Researcher: A leucine on a loop of the target lies amid several side chains of the binder, a nanobody. The target is a rhodanese domain-containing protein from Naegleria, possibly just one domain of it.

Target: MAKLITKQELSSLLQTNPSHVVLLDVREPSEYTSSDLPAIHSSAHNIPINTLKEAFHLNDTEFKNKYGFEKPKPTDSIVCYCKLGGRAQKATDTLAELGYENVRCFKGSASEWWSN

Starting nanobody: QVQLVESGGGLVQPGGRLRLSCAASGFTDNNYIVQWYRQSPGTERELVAAINPSGRVTDYGDSVKGRFTISRDNAKTTVYLEMNSLKPEDTATYYCSAVQLTTEYWGRGTQVTVSS

How does the binder sit?

Modeller: All structures and outcomes here are computed, and none is measured. Numbering runs sequentially along each chain, not by an antibody scheme. That leucine is target Leu84, met by binder Ala50, Val57 and Asp59 in CDR2. Binder Gln35 hydrogen-bonds to its backbone and to target Lys107, while CDR3 rests against target Leu4 and Lys107.

Researcher: What does Asp59→Met do in CDR2?

Modeller: Predicted binding is sharply reduced. Asp59 lies against target Lys83 and Leu84 and forms a salt bridge with target Arg87. Neutral methionine cannot form that bridge, which may explain why no reliable pose emerges.

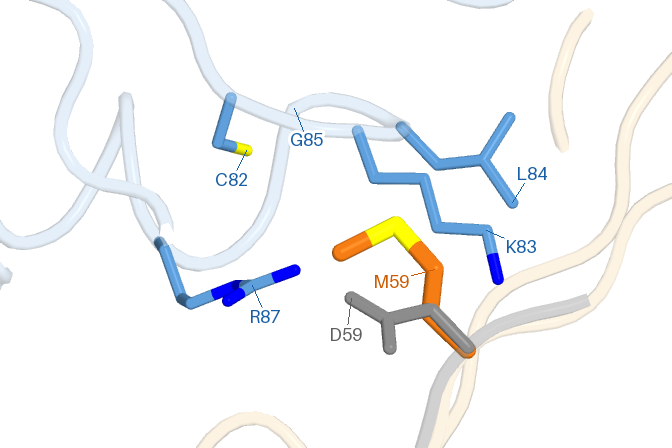
Asp59→Met overlaid on the earlier pose near target Lys83, Leu84 and Arg87, with the old side chain gray, the new orange and target residues blue. Here and below, any dashes link polar atoms that lie close in one sampled model; the discussion ignores those that don't recur across predictions.

Researcher: And Thr102→Leu, in CDR3?

Modeller: Predicted binding is essentially unchanged. Threonine touches target Leu4, and leucine also reaches target Ile5 and Thr6, but binder Asp59 slips off target Leu84. The starting sequence remains the working design.

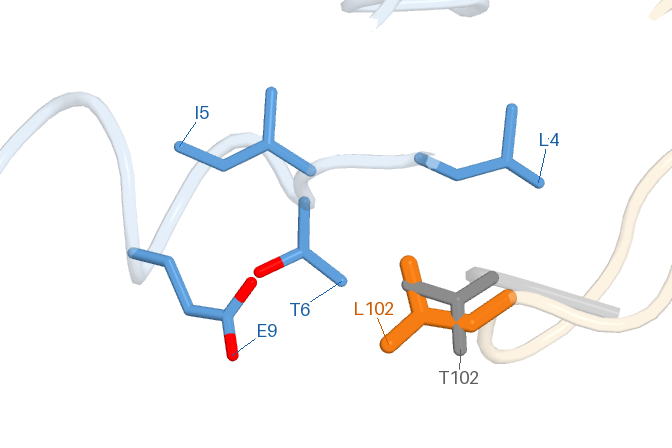
Thr102→Leu beside target Leu4, Ile5 and Thr6.

Researcher: How does Val57→Ile fare?

Modeller: It ranks higher and becomes the working design. Valine meets target Lys83, Leu84 and Ser111, and isoleucine keeps the latter two. Its extra carbon may fit the hydrophobic leucine better, though the contacts show no obvious gain.

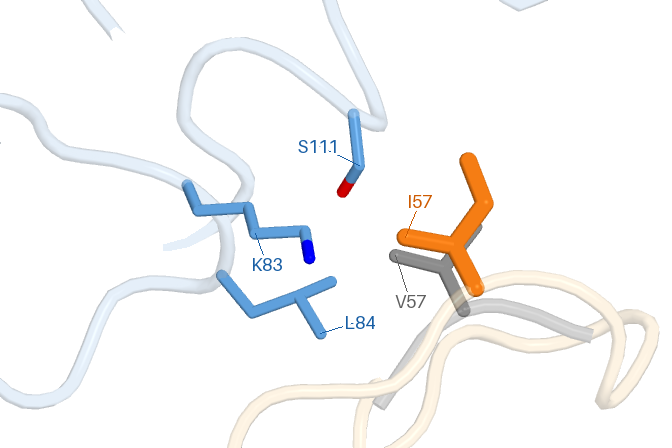
Val57→Ile with target Lys83, Leu84 and Ser111.

Researcher: What about Glu104→Met in CDR3?

Modeller: That is expected to reduce affinity greatly. In the working design, Glu104 forms a salt bridge with target Lys107. Methionine merely leans on the lysine, and a new contact between binder Ile57 and target Leu37 apparently cannot replace the charge pairing.

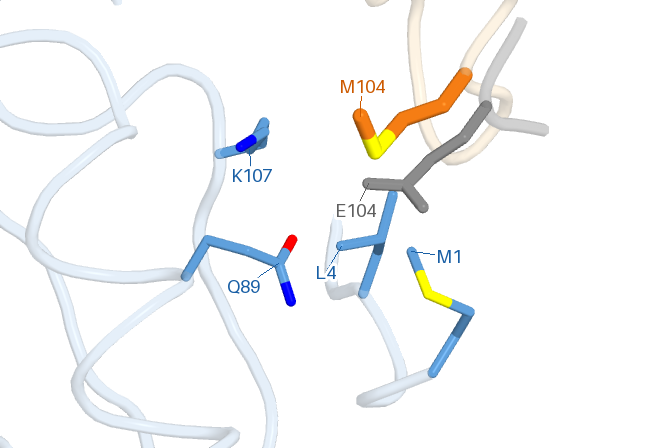
Glu104→Met near target Leu4 and Lys107.

Researcher: Asn52→Ser, back in CDR2?

Modeller: The candidate ranks far lower. Asparagine only grazes target Leu84 and Ser111, and serine grazes just the leucine. So small a difference does not explain the result, but asparagine may help shape the loop.

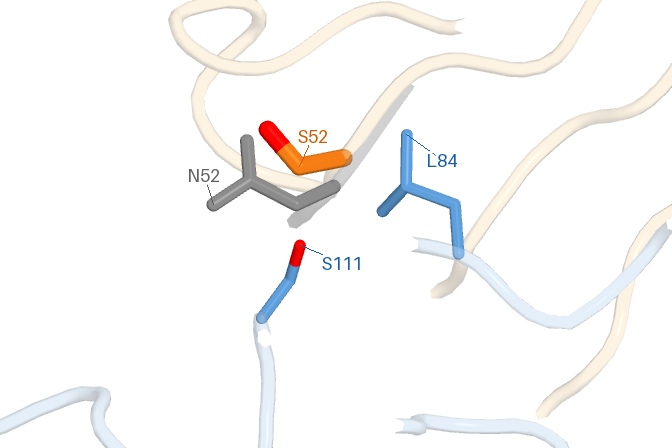
Asn52→Ser beside target Leu84 and Ser111.

Researcher: Suppose Asn52→Ser comes with Ile57→Val?

Modeller: Predicted binding is reduced, though less than with serine alone. Ser52 brushes target Leu84 and Ser111, while Val57 touches both and regains target Lys83. The softer loss suggests these CDR2 positions influence each other. Asn52 and Ile57 stay.

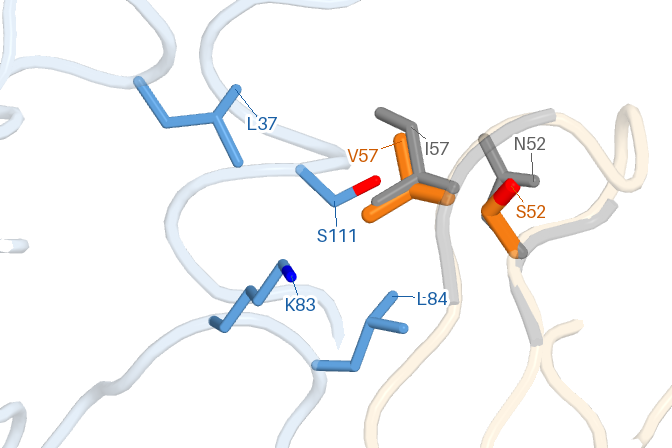
Asn52→Ser and Ile57→Val with target Lys83, Leu84 and Ser111.

Researcher: What happens with Asp59→Gln?

Modeller: By the model, it is much less likely to bind. Glutamine avoids aspartate's like-charge proximity to target Glu31, but gives up the salt bridge with target Arg87, and no dependable pose results. Polarity without charge seems insufficient.

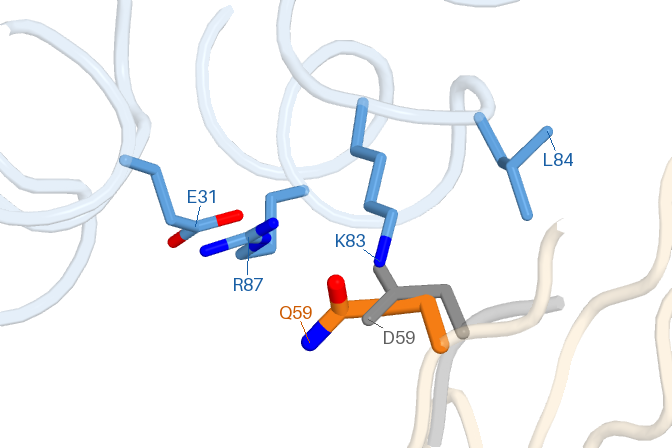
Asp59→Gln among target Glu31, Lys83, Leu84 and Arg87.

Researcher: Take Ile33→Leu in CDR1 with Thr58→Pro in CDR2.

Modeller: Together they rank far lower. Ile33 sits against target Leu84 and Gly108, and Thr58 makes a backbone hydrogen bond to target Lys83. The candidate has no convincing pose, and this pair alone cannot show which change is responsible.

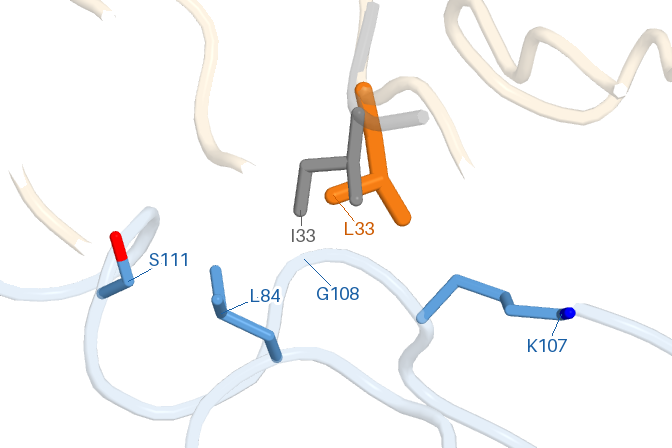
Ile33→Leu near target Leu84 and Gly108.

Researcher: And Thr58→Pro by itself?

Modeller: Predicted binding is again greatly reduced. The backbone bond to target Lys83 survives, but binder Gln35 loses its bond to the backbone of target Leu84. Proline's rigid ring may shift how the binder sits. It is enough for a large loss, leaving the effect of Leu33 unknown.

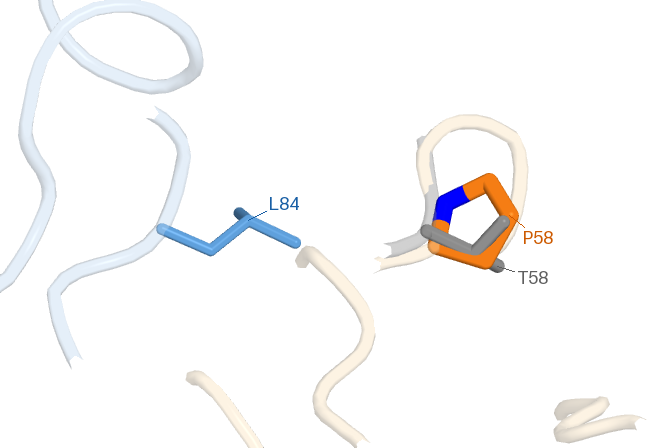
Thr58→Pro beside target Leu84.

Researcher: How about Thr58→Phe with Asp59→Thr?

Modeller: The pair is expected to reduce affinity severely. The original residues bond to target Lys83 and Arg87, respectively, whereas the candidate finds no trustworthy pose. Losing the charge fits the other results at binder position 59, but the bulky phenylalanine could contribute too.

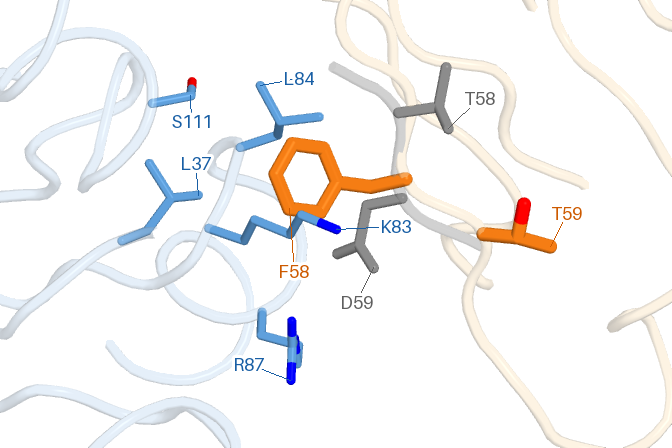
Thr58→Phe and Asp59→Thr overlaid on the earlier pose, near target Lys83, Leu84 and Arg87.

Researcher: What does Asn52→Leu give?

Modeller: A much lower ranking. Asparagine's light touch on target Leu84 and Ser111 gives way to an uncertain pose. Leucine is similar in size but lacks the amide. Since serine also fares poorly, asparagine's particular shape and hydrogen bonding may both matter.

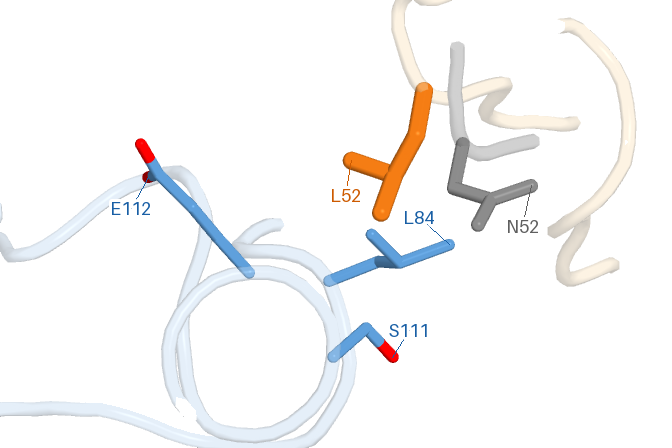
Asn52→Leu near target Leu84, Ser111 and Glu112.

Researcher: And Glu104→Asn?

Modeller: The model makes this candidate far less likely to bind. The salt bridge with target Lys107 disappears, and the shorter, neutral asparagine scarcely reaches target Leu4 and Lys107. As with methionine, the missing charge is the likely cause.

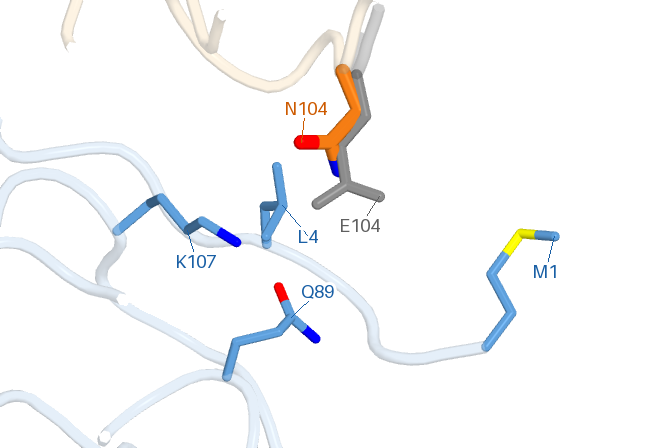
Glu104→Asn near target Leu4 and Lys107.

Researcher: What of Val34→Thr in CDR1 with Thr102→Glu?

Modeller: Predicted binding is reduced. Neither residue at binder position 34 makes lasting target contact. Glu102 keeps target Leu4 and adds target Thr6, but approaches the like-charged target Glu9, and binder Asp59 loses touch with target Leu84. Either change could be responsible, and neither is kept.

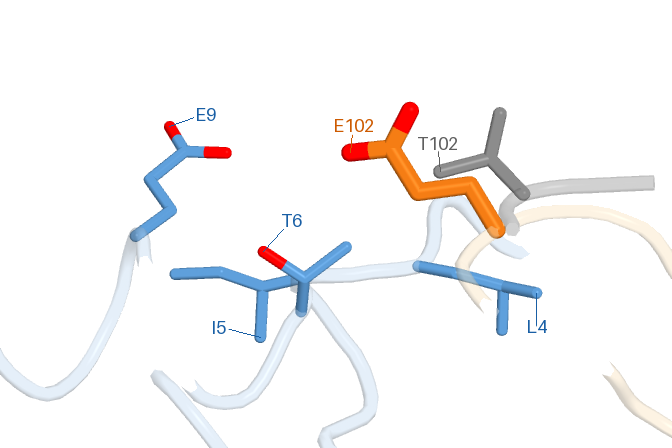
Thr102→Glu with target Leu4, Thr6 and Glu9.

Researcher: How does Val99→Tyr do in CDR3?

Modeller: It is expected to enhance affinity, and joins Ile57 in the working design. Valine contacts target Lys107, while tyrosine spans both that residue and target Leu4, which binder Thr102 releases. The broad ring probably suits the leucine and the lysine's hydrocarbon stem.

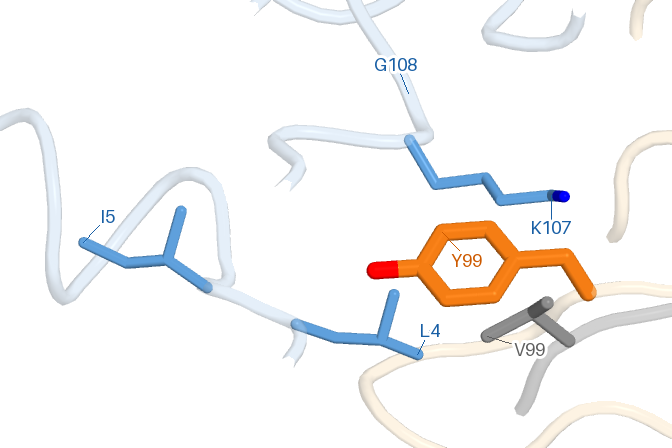
Val99→Tyr beside target Leu4 and Lys107.

Researcher: Ile51→Trp, in CDR2?

Modeller: It ranks far below the working design. Isoleucine hardly touches target Leu84, and tryptophan yields no reliable pose. This position usually faces into a nanobody's core, so the large ring may disturb the loop's support.

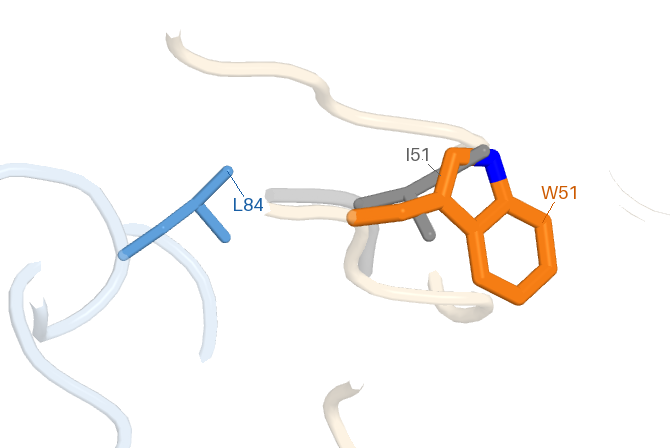
Ile51→Trp near target Leu84.

Researcher: And Ile57→Tyr together with Thr102→Glu?

Modeller: Predicted binding is improved, and both enter the working design. Like isoleucine here, Tyr57 contacts target Leu37, Lys83 and Leu84. It leaves target Ser111 but rests against and hydrogen-bonds to target Asp36, which also gains a salt bridge from binder Arg56. Binder Asp59 comes away from target Lys83. Where Thr102 skims target Leu4 and Thr6, Glu102 settles on Thr6, still near target Glu9. The new bonds to Asp36 are a plausible explanation, but neither change is isolated.

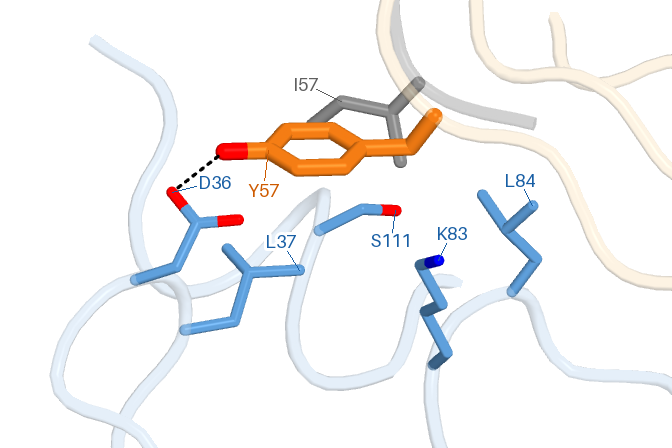
Ile57→Tyr among target Asp36, Leu37, Lys83, Leu84 and Ser111.

Researcher: Which design is best overall?

Modeller: That one, carrying Val57→Tyr, Val99→Tyr and Thr102→Glu. It ranks far higher than the start, with a confidently predicted interface.

Final nanobody: QVQLVESGGGLVQPGGRLRLSCAASGFTDNNYIVQWYRQSPGTERELVAAINPSGRYTDYGDSVKGRFTISRDNAKTTVYLEMNSLKPEDTATYYCSAYQLETEYWGRGTQVTVSS

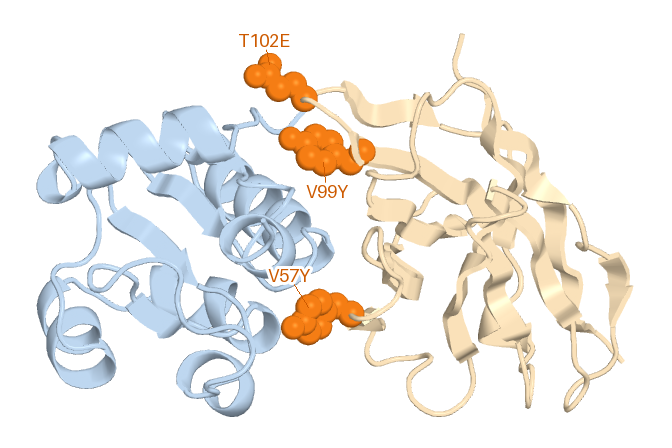
The whole final complex, with the target pale blue, the binder pale orange and side chains that differ from the start as orange spheres.

Researcher: What does this target want from a binder?

Modeller: The predictions favor acidic side chains facing its basic ones: binder Asp59 at target Arg87, and binder Glu104 at target Lys107. They favor tyrosine at binder position 99, covering target Leu4 and Lys107. At binder position 57, isoleucine ranks above valine, and the best design has tyrosine, which joins binder Arg56 in engaging target Asp36. Binder Gln35 and Thr58 supply hydrogen bonds to the target's Lys83–Leu84 loop.

Binder position 102 appears more tolerant, although its glutamate has no demonstrated benefit of its own. The predictions argue against neutralizing Asp59 or Glu104, putting proline at 58 or tryptophan at 51, and replacing Asn52 with serine or leucine, however little that asparagine touches the target.